# Nanobody variants against ribosomal RNA small subunit methyltransferase E

The target is ribosomal RNA small subunit methyltransferase E from Peptoniphilaceae, and the binder is a 115-residue nanobody.

Target sequence: MYRFFGKLIESDKKIILDKQNSHHFMRVLRISGNEEVEAVTESGIFKAIFENFDSENVVLQILNKVESEHESEVQLTLVQAILKSDKMEAAIKGAVEVGVAFINPLIAKRNVSDIDRKTDKKIDRWQKISEVAAKQSKRDYIPQVSYPIKIEDLEKFDGELIVCYENEEDLRFLDLDIKSKNIALVIGPEGGFEESEIDKLKSYGAHIISLGKRILRAETAAITASYHIINCLEGEK

Starting nanobody: QLQLVESGGGLVQAGGSMRLSCAASRNTINYEVGWHRQAPGKQRELVAKIFRFTPDYADSVKGRFTISRDNTKNTVYLQMNSLKVEDTAVYYCAAKTGVLPYSYWGQGTQVTVSS

Numbering runs sequentially along each chain and follows no antibody scheme. The site spans strands carrying target Q75, T77, V79, F102 and N104, a helix carrying D153 and L154, and loops that contribute E42, E71, R139, Y141, Q144, F157 and D158.

All structures and outcomes here are computed, and none has been confirmed by experiment. Each design is built on, and compared with, the best so far, called the template, which is initially the starting nanobody. Replacements are always in the binder.

1. The first design combines R to H at position 52, in CDR2, with G to L at position 98, in CDR3. R52 forms a salt bridge with target E71 and lies against Y141, near the like-charged R139; G98 just grazes target T77, F102, N104 and F157. The pair leaves the nanobody a much weaker predicted binder. No reliable pose emerges, and the two effects cannot be separated.

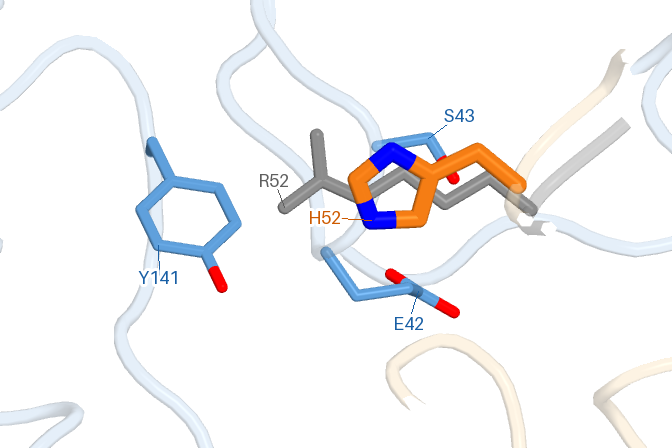
R to H at position 52, with the template overlaid on the new pose: old side chain gray, new one orange, and target E42, S43 and Y141 blue. Here and below, any dashes link polar atoms that lie close in one sampled model; the description keeps to bonds found in a majority of the models.

2. R to K at position 52 replaces only the arginine that pairs with target E71. The predicted verdict on binding is unfavorable, and the binder's placement becomes uncertain. Lysine keeps the positive charge, so arginine's reach or its flat guanidinium group probably matters too.

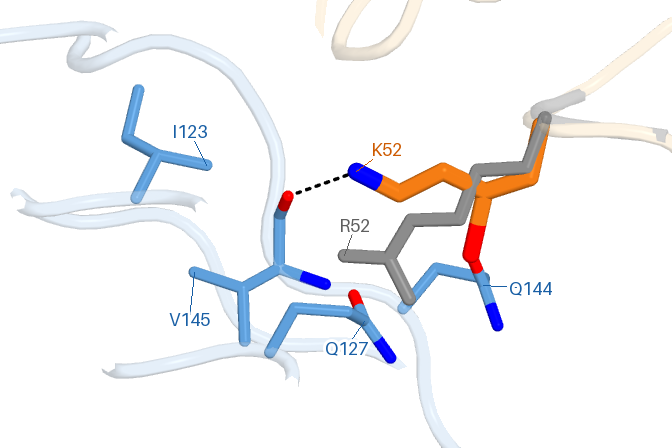
R to K at position 52, with the template overlaid on the new pose beside target I123, Q127, Q144 and V145.

3. R to W at position 52 puts an aromatic ring where arginine rests on target Y141. The variant's modelled affinity is far lower than the template's. It has no dependable pose, but the result suggests that a broad, flat side chain cannot stand in for the salt bridge.

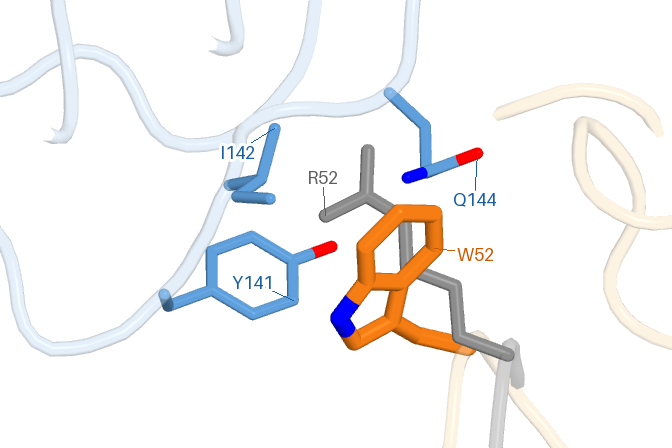
R to W at position 52, with the template overlaid on the new pose beside target Y141, I142 and Q144.

4. L to V at position 100 shortens a CDR3 side chain that sits against target D153. Carrying it, the binder forms a predicted interaction that roughly matches the template's, and leucine stays. Valine touches target I149 and D153, and binder T97 gains contacts with target F102, N104 and Q144. Binder F53 leaves target Y141, however, and binder N71 loses its backbone hydrogen bond to target S43, so gains and losses may cancel.

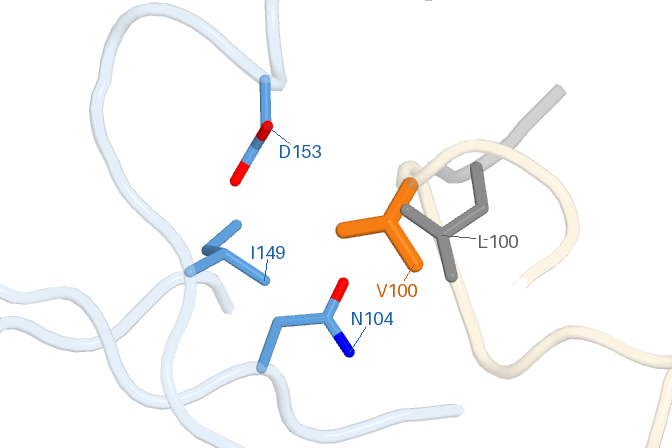
L to V at position 100, with target N104, I149 and D153.

5. This design pairs N to R at position 27, in CDR1, with F to Y at position 51, in CDR2. N27 touches target E42, while F51 nestles against target Q75, A101 and F102. Computed engagement of the target is reduced, and the pose is unsettled. Either the longer, charged side chain or the added hydroxyl could be responsible.

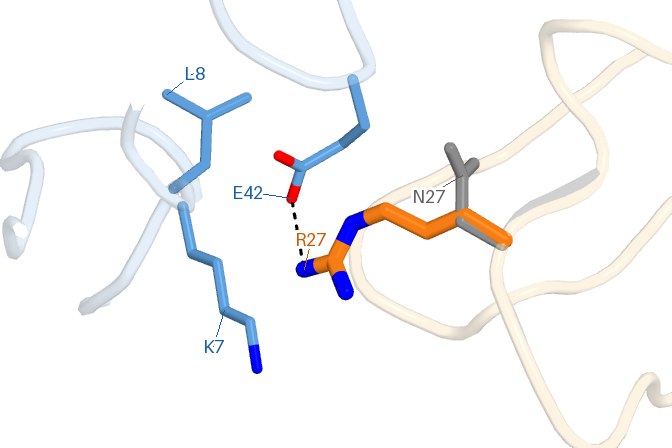
N to R at position 27, with the template overlaid on the new pose beside target K7, L8 and E42.

6. G to M at position 98 adds a side chain where glycine skims target T77, F102, N104 and F157. The replacement greatly weakens predicted affinity and leaves no trustworthy pose. The loop probably runs too close to the target to fit a large side chain, or needs a backbone conformation that favors glycine.

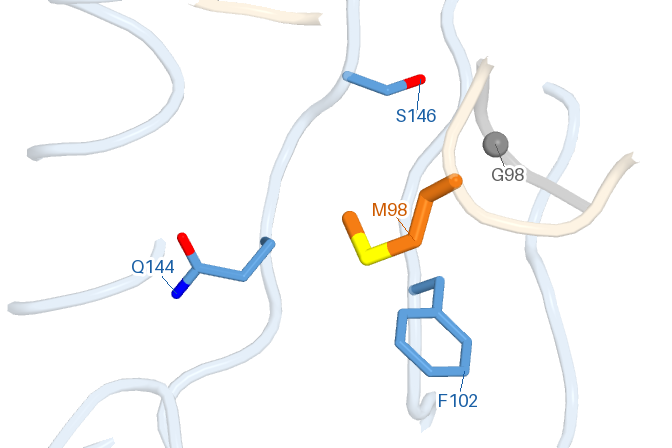
G to M at position 98, with the template overlaid on the new pose beside target F102, Q144 and S146.

7. F to Y at position 51 now comes with R to S at position 52, altering neighbors that between them contact target E71, Q75, A101, F102 and Y141. The result is a much weaker predicted binder, which cannot be placed reliably. Losing the arginine's salt bridge is a plausible cause, though the tyrosine may contribute.

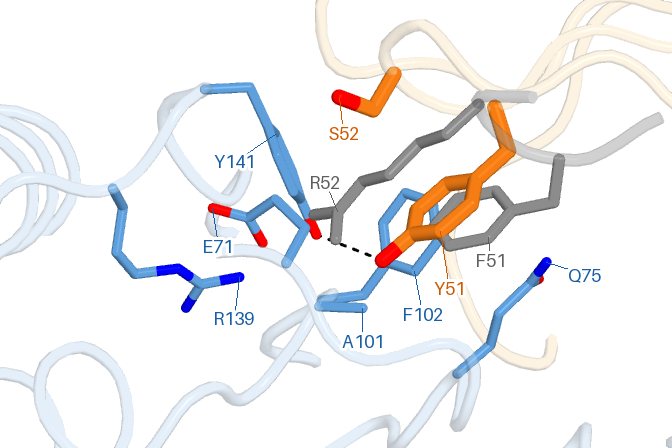
F to Y at position 51 and R to S at position 52, with target E71, Q75, A101, F102, R139 and Y141.

8. T to A at position 97 trims a CDR3 residue that only brushes target F102 and Q144. The computed verdict is neutral, and the template is kept. Alanine settles against target F102, while the contact of binder F53 with target Y141 and the hydrogen bond of binder N71 to target S43 drop away. Threonine's hydroxyl apparently contributes little.

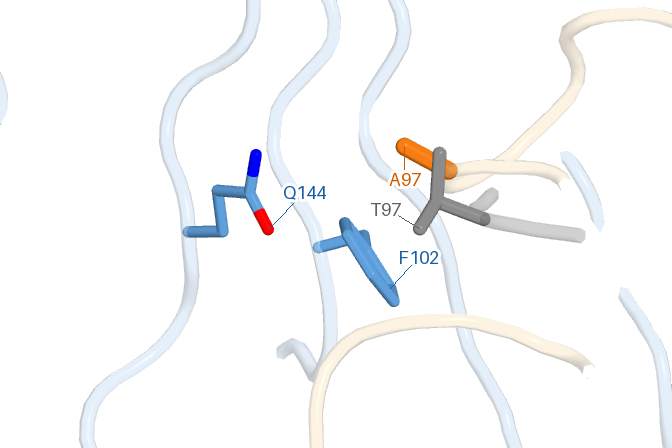
T to A at position 97, with target F102 and Q144.

9. E to W at position 32 replaces a CDR1 carboxylate lying near target D158. The variant's expected affinity is higher than the template's, and it becomes the new template. Tryptophan lies against target Q75 and N182. Binder R52 gains a hydrogen bond to the backbone of target A101, and binder N30 and T97 meet target Q144 and F102 respectively, although binder F51 loses F102. Relief of charge repulsion and added packing probably both help.

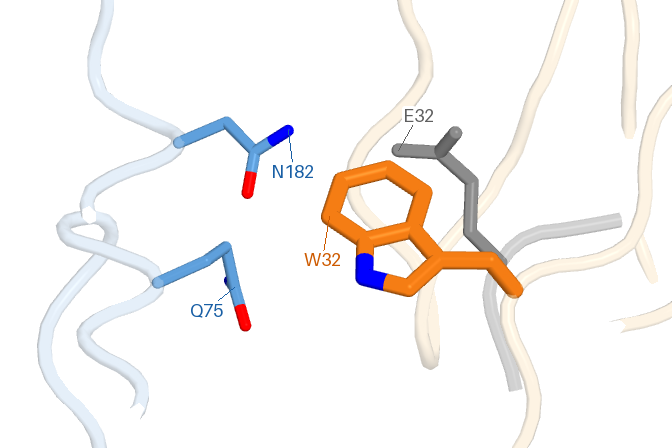
E to W at position 32, with target Q75 and N182.

10. N to E at position 27 is combined with F to M at position 53, in CDR2. In this template N27 touches target E42 and hydrogen bonds to its backbone and to S43, while F53 leans on target K65 and Y141. With both replacements, the binder forms a stronger modelled interaction, and both are carried forward. E27 keeps only the packing against target E42, M53 scarcely reaches target Y141, and binder T54 now meets target Q75. These contacts do not readily explain the gain, and neither replacement can be credited alone.

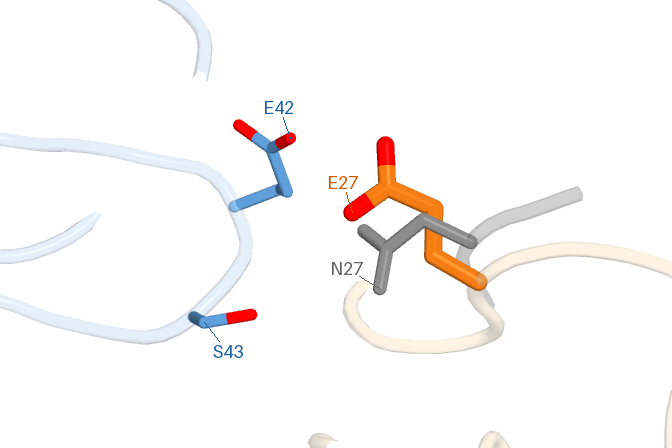
N to E at position 27, with target E42 and S43.

11. N to F at position 30 exchanges a small CDR1 amide, resting against target Q144, for a hydrophobic ring. Predicted engagement falls sharply, with no well-defined pose. The ring may be too bulky or too nonpolar for this spot beside the target loop.

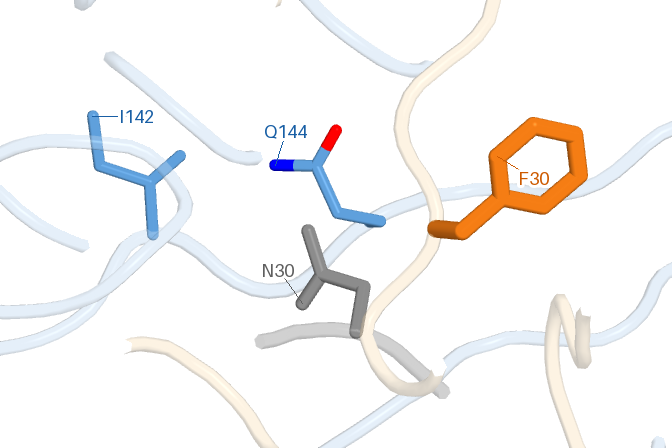
N to F at position 30, with target I142 and Q144.

12. T to E at position 97 lengthens and charges a residue that now contacts target F102. This greatly improves predicted affinity, and the design becomes the template. E97 keeps that contact, hydrogen bonds to target Q144 and bonds through its backbone to target N104. Binder N30 gains a hydrogen bond to the backbone of target I142, while binder K49 loses one to the backbone of target D158. Binder W32 trades its earlier packing for a hydrogen bond to target Q75 and contact with F102. Glutamate's ability to reach Q144 with an acceptor is a likely advantage over threonine and alanine.

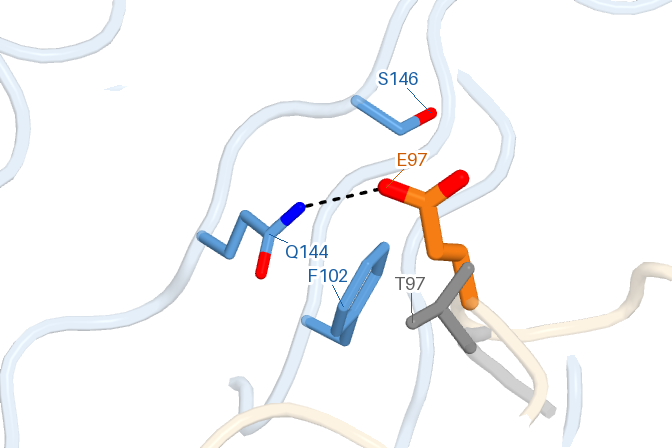
T to E at position 97, with target F102, Q144 and S146.

13. F to T at position 51 accompanies M to L at position 53. F51 covers target Q75 and A101, whereas M53 makes only glancing contact with target Y141. Together they leave a far weaker predicted binder with an uncertain pose. Loss of the aromatic ring seems the likelier cause, but this design does not isolate it.

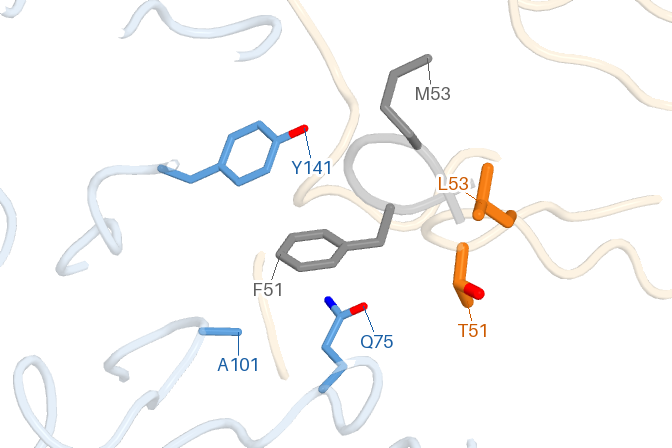
F to T at position 51 and M to L at position 53, with target Q75, A101 and Y141.

14. T to V at position 28 swaps a hydroxyl for a methyl on a CDR1 residue with no persistent target contact. The predicted verdict is neutral, and threonine stays. Valine makes no lasting contact either, which probably explains the indifference.

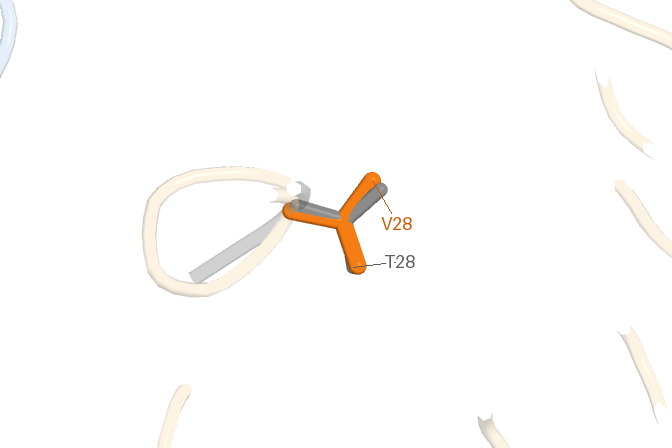
T to V at position 28, with no target residue near enough to draw.

15. G to Y at position 98 and P to Y at position 101 put two aromatic rings into CDR3. G98 lightly touches target T77, F102 and N104, and P101 grazes target D153. The variant's computed affinity is far below the template's, and no reliable pose remains. Crowding at 98 would fit the leucine and methionine designs, although losing proline may also reshape the loop.

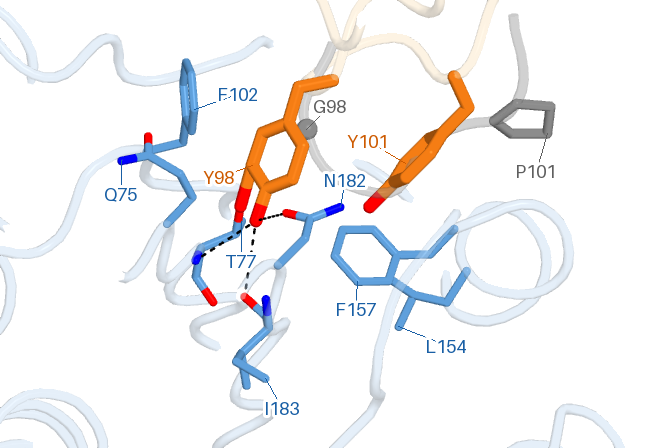
G to Y at position 98 and P to Y at position 101, with target Q75, T77, F102, L154, F157, N182 and I183.

16. R to E at position 52 reverses the charge of the residue that pairs with target E71, bonds to the backbone of A101 and lies on Y141 near R139. Carrying it, the binder forms a much weaker predicted interaction. Glutamate still touches target Y141 but now faces E71 with a like charge. Binder N30 loses its bond to target I142, and binder N71 lets go of target E42. Pairing with E71 evidently counts for more than avoiding R139.

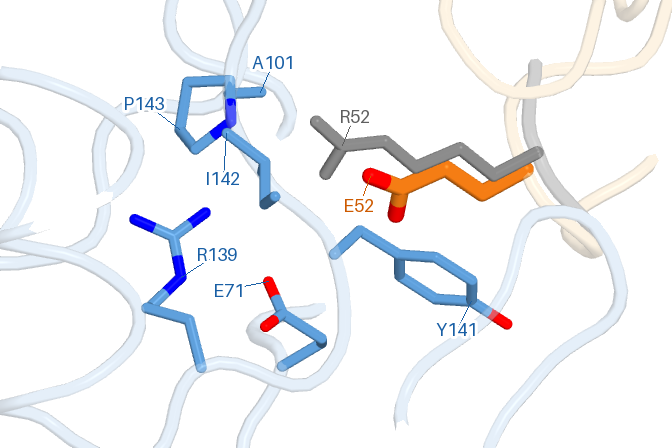
R to E at position 52, with target E71, A101, R139, Y141, I142 and P143.

The best of the series is design 12, predicted to bind far better than the start. It carries N to E at position 27, E to W at position 32, F to M at position 53 and T to E at position 97.

Final nanobody: QLQLVESGGGLVQAGGSMRLSCAASRETINYWVGWHRQAPGKQRELVAKIFRMTPDYADSVKGRFTISRDNTKNTVYLQMNSLKVEDTAVYYCAAKEGVLPYSYWGQGTQVTVSS

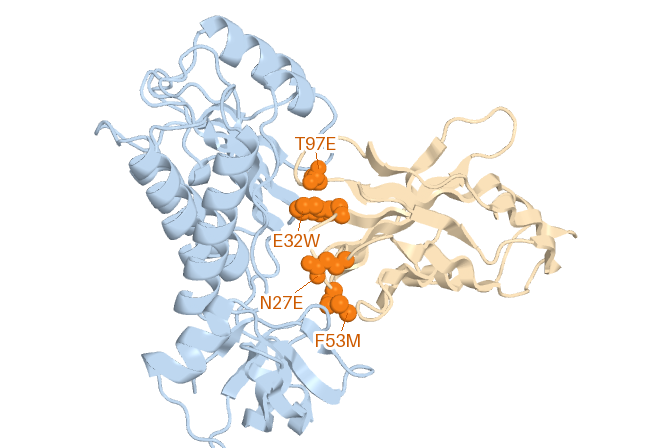
The whole final complex, with the target pale blue, the binder pale orange and the side chains that differ from the start as orange spheres.

In CDR2, the predictions favor arginine at 52, paired with target E71 and lying on Y141. Phenylalanine at 51 covers target Q75 and A101 and seems worth keeping, though it is only varied alongside other positions, and binder K49 forms a salt bridge with target D158. In CDR1, they favor asparagine at 30 to hydrogen bond with the backbone of target I142, and tryptophan at 32 to engage target Q75 and F102. Glutamate at 27 and methionine at 53 are supported only as a pair.

In CDR3, they favor glutamate at 97 reaching target Q144, followed by glycine at 98. Binder V99, never varied, supplies hydrophobic contact with target T77, V79, L154 and F157. Positions 28 and 100 tolerate valine. The changes to avoid are replacing the arginine at 52, even with lysine, adding bulk at 30 or 98, and keeping an acid at 32 beside target D158.